# Nanobody Substitutions at a Shikimate Kinase Interface

Target, shikimate kinase: MPEMEDKNTRIYLIGFMGCGKSYAGRHLAEAIGWSFLDLDRQIEQDAGRPISGIFAESGESAFRTMERSALHRTGELARTIISCGGGLPCFFDNMDWMNSRGITVFLNASVELLTERLSKDKGKRPLLKNLSGEELVAFIEGRLQERLPFYSQAGLRLDLNTGEETAWMQIQKALPVVMSKK

Starting nanobody: EVQLVESGGGLVQPGGSLRLSCAASGVTFSNASGGWFRQAPGKGREFVATHINNRYIYRTNYADSVKGRFTISRDNAGNSVYLQMNSLRAEDTAVYYCLFYYRRSDNPPSPKIYWGQGTQVTVSS

Structure prediction before any mutation:
């Protein structure tokens, strides 16, 4: 299919957990008439179990291999917004792969914003559920600093602050310019 | 072993210019991407600029706050990356860290990030 070879037919949303990738992705997809795919949910569906179970039973290396395979299958999709797990950009050649096959968008949330959002949901996330408030801030700061060099390779970066526009609106506004660069 | 040494920082008046250099040793620079981050007192490191060079893409990226004022460049012969900083503002005061992103072929392969020690830039009247 000719459209599957066009980089402008896929948008990959990346960023730290809690930055709002799925929310932004669903709203953007609705706004521009595209499909939305949550890659973590797809991995869980394919494996028949939650990601926490995959880690516990098979380890991180097995999960990252499954994650890369799931990412590569998105290359067959057209007019789709893909929400990527927070660690995905840091493994293999995944950033290079995404940048060659789609538009990458880094949703850059501050440590403060991430802490606020994650403190409300930490019981749902195995890595976070037993962390105190101070431990959570330290975890976010440390992990974000490790990952920023990978996230910063995205073709488009959005600084999420209490601005005038939501993330998906900012992406939609930027798309004509980004898509005109071949 | 890989080592990165920044230089070129200092004290400068608002509106002034500085050129930061980052010299790398122990890495083959021709296939590595480079960048600059900065850290103001009491804040985390923040993105400034990257120079991406890999088999798929070749481009530069800048933080919105520095676009049009800063330029990242590179000298493959000297294994160096540079940051030309023009029209400096007080808000640019920070320790500036260079980095190189070097991909290895481990299993699972993960790119290795090497950070420099930092160079202070102070913009003050």
């Amino acid at each position: 299919m000719p459209e599957m070879e066009d980089k402008n037919t896929r948008i990959y949303l990346i960023g730290f957990m809690g930055c709002g990738k799925s929310y932004a992705g669903r709203h953007l997809a609705e706004a521009i008439g595209w499909s939305f795919l949550d890659l973590d949910r797809q991995i869980e569906q394919d494996a028949g179990r939650p990601i926490s179970g995959i880690f516990a039973e098979s380890g991180e290396s097995a999960f990252r291999t499954m994650e890369r395979s799931a990412l590569h299958r998105t290359g067959e999709l057209a007019r789709t917004i893909i929400s990527c797990g927070g660690g995905l950009p840091c493994f293999f050649d995944n950033m290079d792969w995404m940048n060659s096959r789609g538009i990458t968008v880094f949703l850059n949330a501050s440590v403060e914003l991430l802490t606020e959002r994650l403190s409300k949901d930490k019981g749902k996330r195995p890595l976070l559920k037993n962390l105190s408030g101070e431990e959570l801030v330290a975890f976010i700061e440390g992990r974000l600093q490790e990952r920023l060099p990978f996230y910063s390779q995205a073709g488009l970066r959005l600084d999420l602050n209490t601005g005038e526009e939501t993330a998906w609106m900012q992406i939609q506004k930027a798309l004509p310019v980004v898509m005109s660069k071949k | 072993e890989v080592q990165l040494v920044e230089s070129g920082g200092g004290l400068v008046q608002p509106g002034g210019s500085l050129r930061l250099s980052c010299a790398a040793s122990g890495v083959t620079f021709s296939n590595a991407s480079g960048g600059w981050f900065r850290q103001a007192p009491g804040k985390g490191r923040e993105f400034v600029a990257t120079h991406i060079n890999n088999r798929y893409i070749y481009r530069t990226n800048y933080a919105d706050s520095v676009k049009g004022r800063f330029t990242i460049s590179r000298d493959n012969a000297g294994n160096s990356v540079y940051l030309q900083m023009n029209s400096l503002r007080a808000e640019d005061t920070a320790v500036y860290y260079c980095l190189f992103y070097y991909r290895r072929s481990d299993n699972p392969p993960s790119p290795k990030i090497y950070w420099g020690q930092g160079t202070q830039v102070t913009v003050s009247s």

All structures and binding outcomes here were predicted by modelling, not measured.

## CDR2 and the base of CDR3

Round 1 made Tyr56→Phe in the binder's CDR2 (numbering is sequential along each chain). The tyrosine had rested against target Asp96 and Ser100. Predicted binding was worse than that of the starting design, which remained the current lead. The variant could not be placed reliably, but the missing hydroxyl may have suited these polar neighbours.

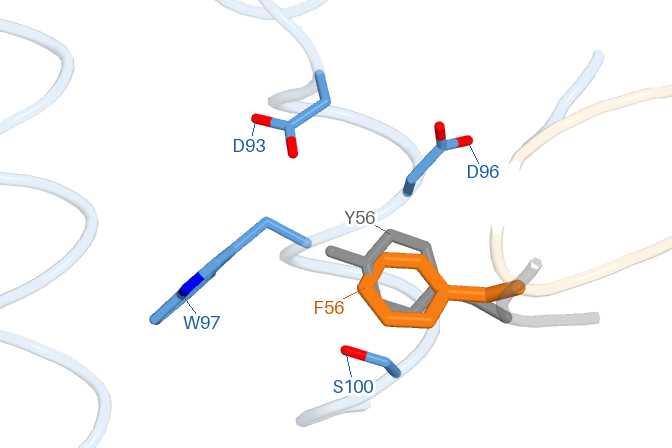
Tyr56→Phe, with the old side chain gray, the new one orange, and target Asp93, Asp96, Trp97 and Ser100 blue. Throughout, dashed lines are the polar contacts of just the one model drawn; the text goes by what most predictions agree on, which may be fewer bonds.

Round 2 made Ile113→Val in CDR3, where isoleucine had lain against target Pro149 and Phe150. The change left predicted affinity about the same and was not kept. Valine, also branched and nonpolar, held both contacts, so the extra carbon seemed dispensable.

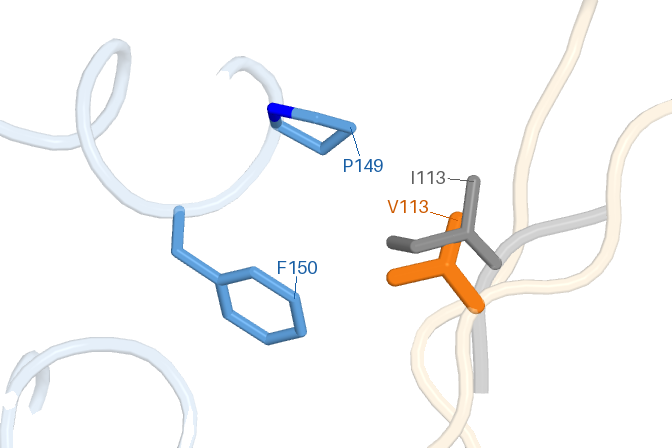
Ile113→Val beside target Pro149 and Phe150.

## Around target Asp96 and Phe92

Round 3 combined Arg59→Tyr, Arg103→Lys, Pro108→Met and Pro109→Asp. Arg59 had grazed target Asn99, Gln153 and Gly155, Arg103 had formed a salt bridge with target Asp96, and both prolines had leaned on target Phe92. Contact with the target was predicted to weaken. No dependable bound structure emerged. Losing two prolines may have loosened the loop, but no single substitution could be blamed.

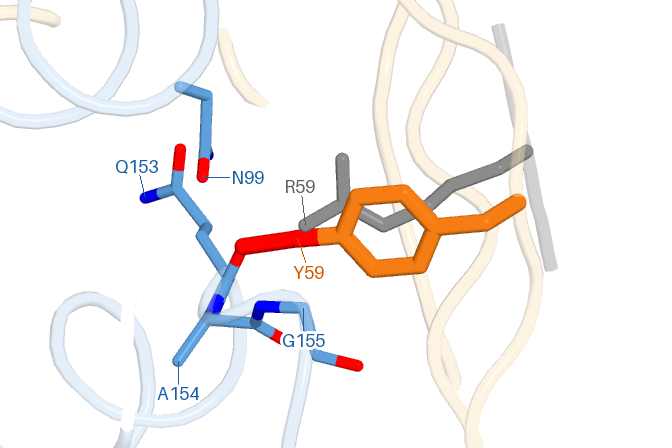
Arg59→Tyr near target Asn99, Gln153 and Gly155.

Round 4 made Ile57→Val, Tyr101→Arg, Arg103→Glu and Pro108→Leu. On the target, Ile57 had touched Asn99, Tyr101 had met Phe150 and Gln153, Arg103 had engaged Asp93 and Asp96, and Pro108 had met Phe92. This binder was expected to bind less avidly than the current lead. Its placement was uncertain, though a glutamate facing two aspartates could have been repelled.

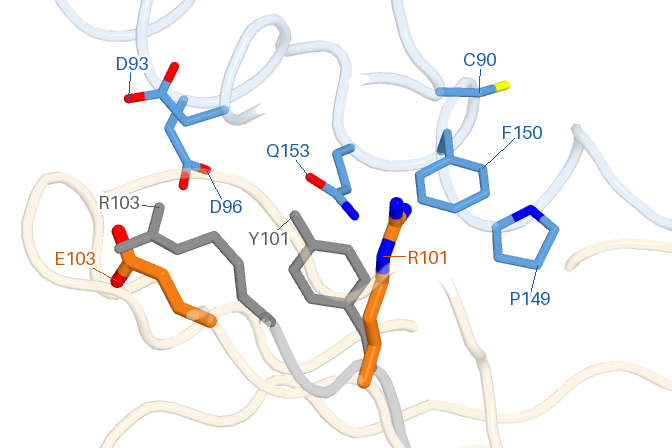
Tyr101→Arg and Arg103→Glu, overlaid on the earlier pose, near target Asp93, Asp96, Phe150 and Gln153.

Round 5 made Ile57→Leu, Leu99→Arg, Arg103→Met and Pro108→Leu. The old residues had met target Asn99, Pro149 (lightly), Asp96 and Phe92, respectively. The variant was predicted to bind less avidly than the current lead. Its contacts were unresolved. Methionine cannot form a salt bridge, which offered one possible cause among several.

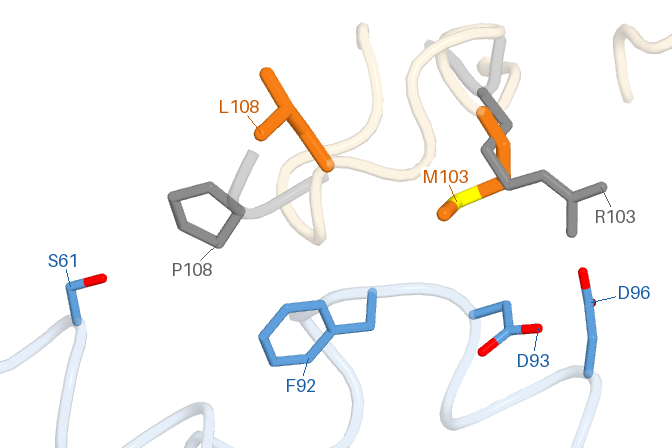
Arg103→Met and Pro108→Leu, overlaid on the earlier pose, near target Ser61, Phe92, Asp93 and Asp96.

Round 6 made Tyr56→Ile, replacing the ring beside target Asp96 and Ser100. Modelled binding was worse than that of the current lead, with no reliable placement. Both isoleucine and phenylalanine lack the hydroxyl, consistent with a polar group being useful here in the starting design.

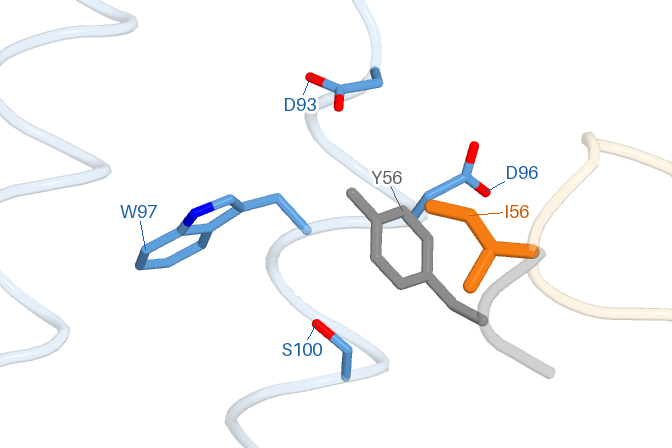
Tyr56→Ile near target Asp96, Trp97 and Ser100.

## Around target Pro149 and Phe150

Round 7 made Pro111→Arg, where proline had sat against target Phe150. The change decreased predicted affinity and left the binding geometry unclear. A compact, rigid ring probably suited that aromatic surface better than a long, charged chain.

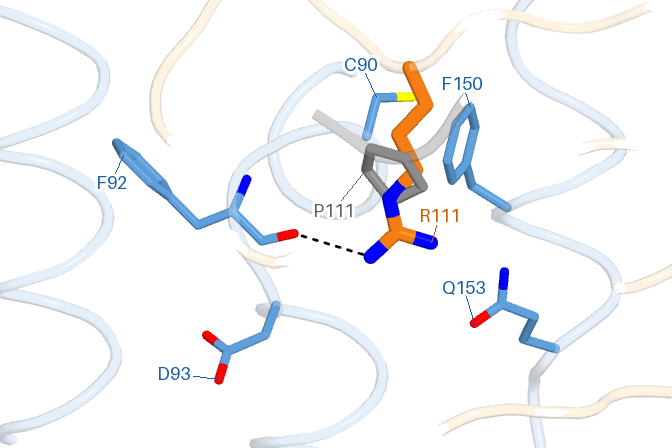
Pro111→Arg near target Cys90, Phe92 and Phe150.

Round 8 combined Arg55→Ile, Tyr56→His, Tyr101→Phe and Ile113→Glu. Arg55 had lacked a steady partner. On the target, Tyr56 had met Asp96 and Ser100, Tyr101 had met Phe150 and Gln153, and Ile113 had covered Pro149 and Phe150. The association was predicted to weaken. No trustworthy structure resulted, though placing a charge against the nonpolar patch may have contributed.

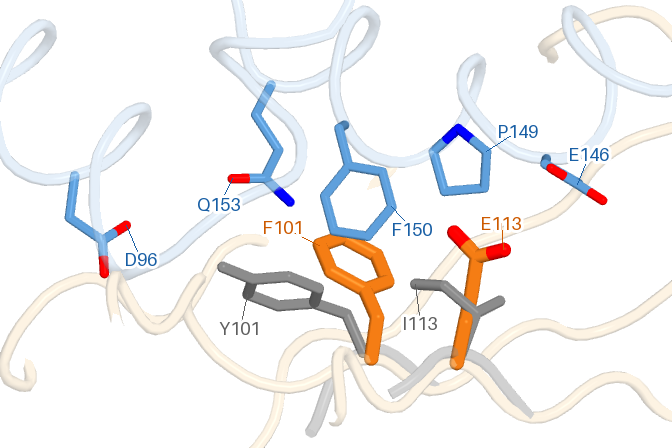
Tyr101→Phe and Ile113→Glu, overlaid on the earlier pose, near target Glu146, Pro149, Phe150 and Gln153.

Round 9 combined Ser105→Pro, Pro109→Leu, Ser110→Glu and Ile113→Val. Ser105 had made no lasting contact, Pro109 had leaned on target Phe92, Ser110 had brushed target Cys90 through Phe92, and Ile113 had covered target Pro149 and Phe150. This binder was expected to bind more avidly, and it became the current lead with all four substitutions.

Glu110 lay against target Phe91 and formed a salt bridge with target Arg147, despite the like charges of target Glu60 and Glu146 nearby. Val113 met target Glu146 and Pro149, while Pro105 and Leu109 made only glancing contacts. The salt bridge or a stiffer loop may have helped. Only the valine had been tested alone, with little effect.

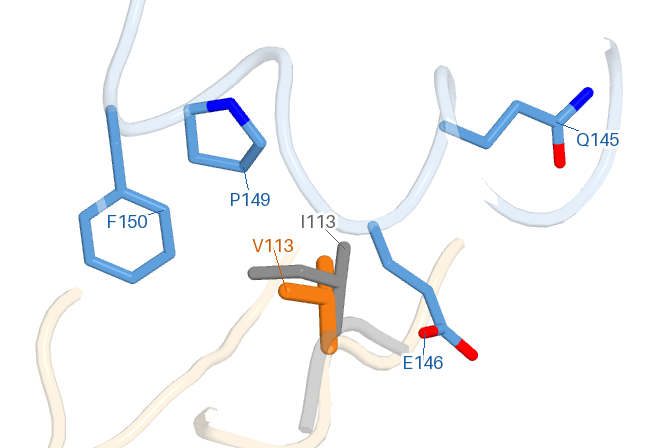
Ile113→Val, with the old binder overlaid on the new pose, near target Glu146, Pro149 and Phe150.

Round 10 made Tyr101→Ala. The tyrosine had contacted target Pro149 and Phe150 and hydrogen-bonded to target Gln153. The variant was expected to bind less avidly than the current lead. It could not be positioned with confidence, and a methyl group presumably replaced neither the ring's surface nor its hydrogen bond.

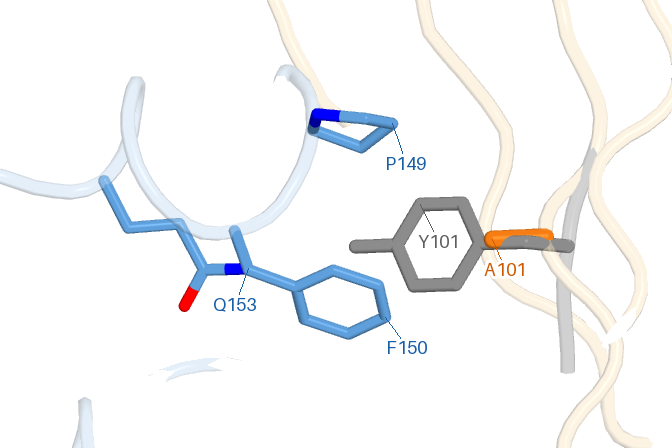
Tyr101→Ala, overlaid on the earlier pose, near target Pro149, Phe150 and Gln153.

## The middle of CDR3, by target Phe91 and Phe92

Round 11 made Glu110→Ile, replacing the residue that had touched target Phe91 and paired with target Arg147. Predicted binding was on par with the current lead, which kept its glutamate. Isoleucine retained the Phe91 contact. Elsewhere, binder Arg59 gained a hydrogen bond to target Asn99, while binder Tyr101 lost its bond to target Gln153. Relief from the nearby negative charges may have offset the missing salt bridge.

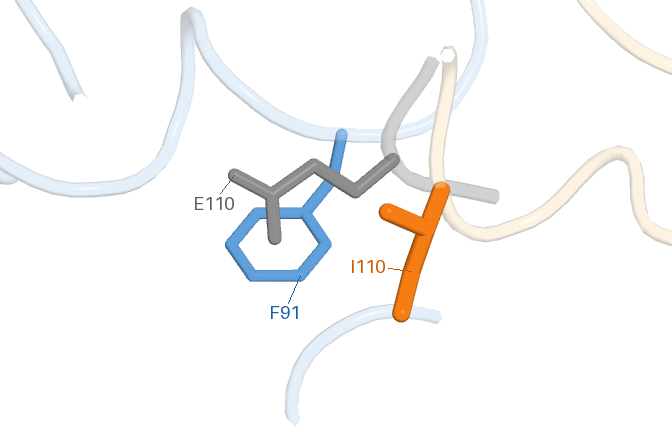
Glu110→Ile, with the old binder overlaid on the new pose, beside target Phe91.

Round 12 made Arg103→Asp, Pro105→Met, Asn107→Ile and Pro108→His. Arg103 had touched target Phe150 and hydrogen-bonded to the backbone of target Phe92. Pro105 and Asn107 had skimmed Phe92, and Pro108 had rested on it and on target Ser61. The changes decreased predicted affinity, and the new contacts could not be established. An acid at position 103 may again have been repelled by the target's aspartates, though this was not isolated.

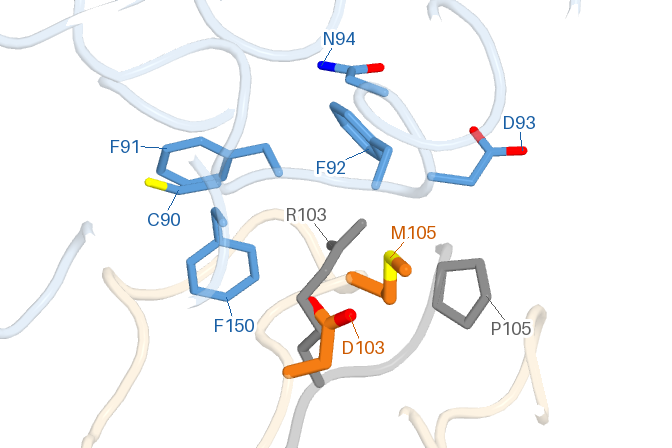
Arg103→Asp and Pro105→Met near target Phe92, Asp93 and Phe150.

Round 13 made Pro108→Val at the contact with target Ser61 and Phe92. Binding was predicted to persist about unchanged, and the proline stayed. Valine held both contacts, suggesting that another small nonpolar residue could serve.

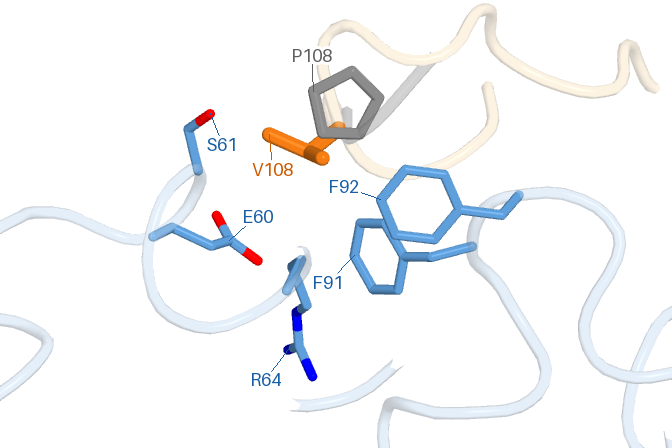
Pro108→Val near target Ser61, Arg64 and Phe92.

Round 14 made Arg104→Tyr, where arginine had only grazed target Phe92. This binder was expected to bind more avidly than the current lead and replaced it. Tyrosine also only grazed Phe92, and binder Arg103 lost its contact with target Phe150, so the contacts did not explain the gain.

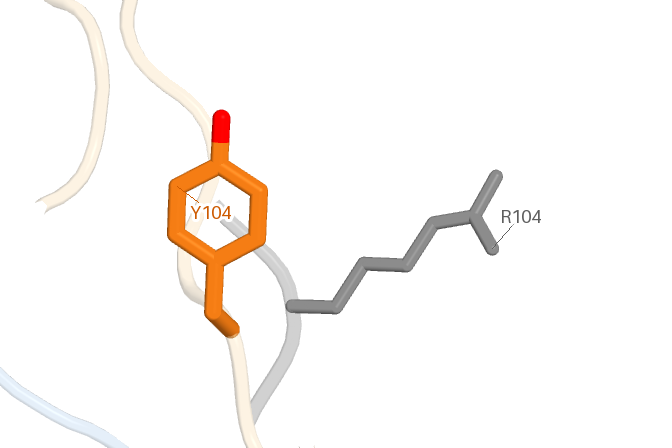
Arg104→Tyr, with no target residue close enough to be drawn.

Round 15 made Asn107→Ser, where asparagine had lightly touched target Phe92. The variant was predicted to bind far more avidly and became the current lead. Serine's own contact remained light, but salt bridges appeared between binder Arg59 and target Asp96 and between binder Glu110 and target Arg143. Binder Val113 also settled against target Glu146. The smaller residue may have acted indirectly, letting the loop seat differently.

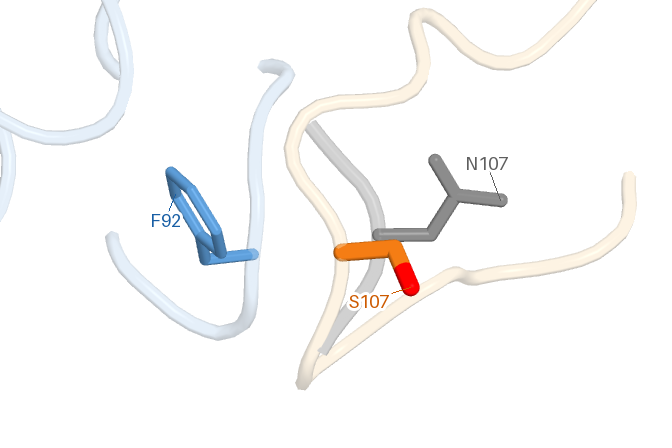
Asn107→Ser near target Phe92.

## Binder Tyr101 and the surrounding loops

Round 16 combined Tyr101→Leu, Pro105→Ala, Pro108→Ala and Pro111→Met. Tyr101 and Pro111 had met target Phe150, with the tyrosine also bonding to target Gln153. Pro105 had skimmed target Phe92, and Pro108 had rested on it. Predicted binding was far worse than that of the current lead, with no reliable placement. Losing the tyrosine along with three prolines plausibly cost both a hydrogen bond and loop rigidity.

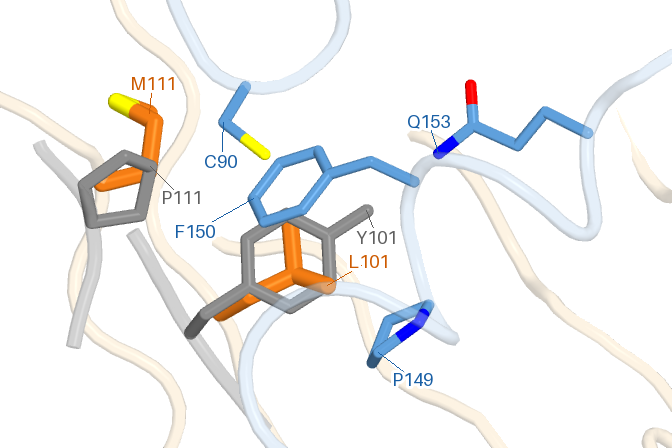
Tyr101→Leu and Pro111→Met near target Cys90, Pro149, Phe150 and Gln153.

Round 17 combined Tyr56→Trp, Tyr101→Leu, Tyr104→Lys and Glu110→Ala. Tyr56 by then had no steady partner. On the target, Tyr101 had engaged Phe150 and Gln153, Tyr104 had brushed Phe92, and Glu110 had engaged Phe91 and Arg143. The changes greatly decreased predicted affinity.

The binder shifted, with Trp56 making only light contacts and Lys104 none that lasted. Leu101 and Ala110 still met target Phe150 and Phe91, respectively, but the hydrogen bond to Gln153 and both salt bridges from round 15 disappeared. Nonpolar contact apparently could not make up for these combined losses.

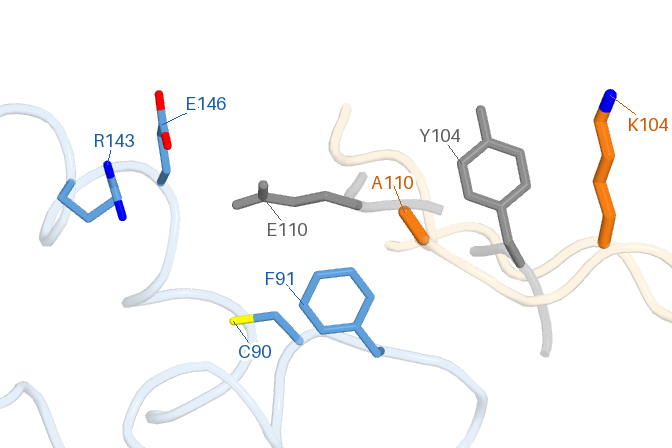
Glu110→Ala and Tyr104→Lys, shown with target Cys90, Phe91, Arg143 and Glu146.

Round 18 made Tyr101→Val alone, at the contact with target Phe150 and Gln153. The association was predicted to weaken greatly. Valine still touched Phe150 but offered no hydrogen bond to Gln153, and binder Glu110 lost its salt bridge with target Arg143. As with alanine, the position seemed to need tyrosine's reach and polar tip.

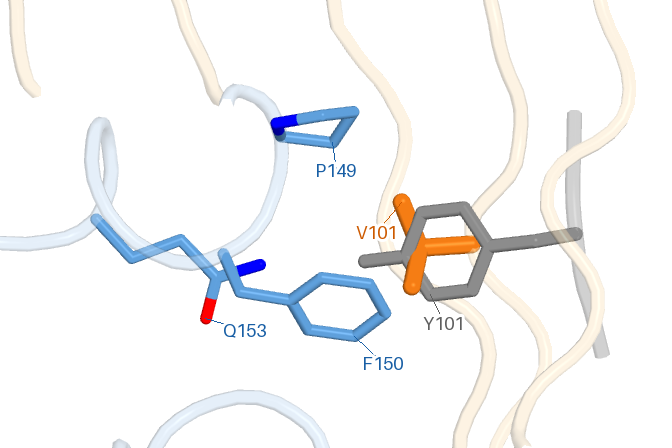
Tyr101→Val near target Pro149, Phe150 and Gln153.

## The interface as a whole

The best design came from round 15 and carried Arg104→Tyr, Ser105→Pro, Asn107→Ser, Pro109→Leu, Ser110→Glu and Ile113→Val. It was predicted to bind far better than the start, with moderate confidence in the modelled interface.

Final nanobody: EVQLVESGGGLVQPGGSLRLSCAASGVTFSNASGGWFRQAPGKGREFVATHINNRYIYRTNYADSVKGRFTISRDNAGNSVYLQMNSLRAEDTAVYYCLFYYRYPDSPLEPKVYWGQGTQVTVSS

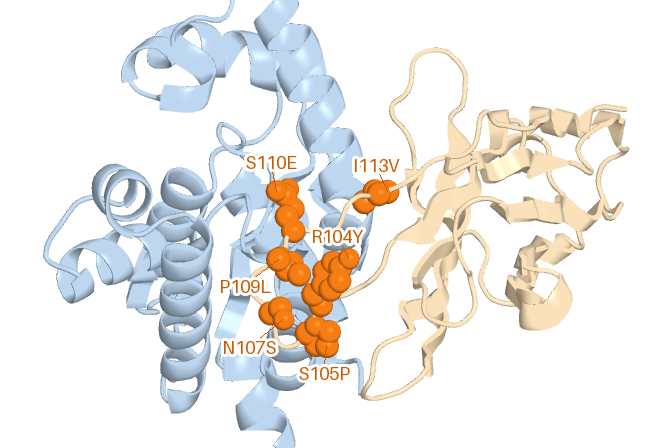
The final complex, with the target pale blue, the binder pale orange and the side chains that differ from the start as orange spheres.

The predictions favored a binder that covered the target's nonpolar patches and paired with the charges around them. The clearest preference was for tyrosine at binder position 101, against target Phe150 and bonded to target Gln153. Compact nonpolar binder residues suited the other contacts: proline at 111, valine or isoleucine at 113, and proline or valine at 108. Framework Phe37, Phe47 and Trp115, never varied, lay along target Leu148, Pro149 and Ser152.

In the favored design, binder Arg59 and Arg103 paired with target Asp96, although neither was substituted alone. Binder Glu110 touched target Phe91 and paired with target Arg143, though isoleucine had served about as well in an earlier lead. Tyrosine at binder position 104 and serine at 107 were preferred despite little direct contact.

The predictions argued against aliphatic residues at binder position 101, arginine at 111 and, in the starting design, phenylalanine or isoleucine at 56. More tentatively, since the evidence came from combined substitutions, they disfavored an acid at 103 and the removal of several CDR3 prolines at once.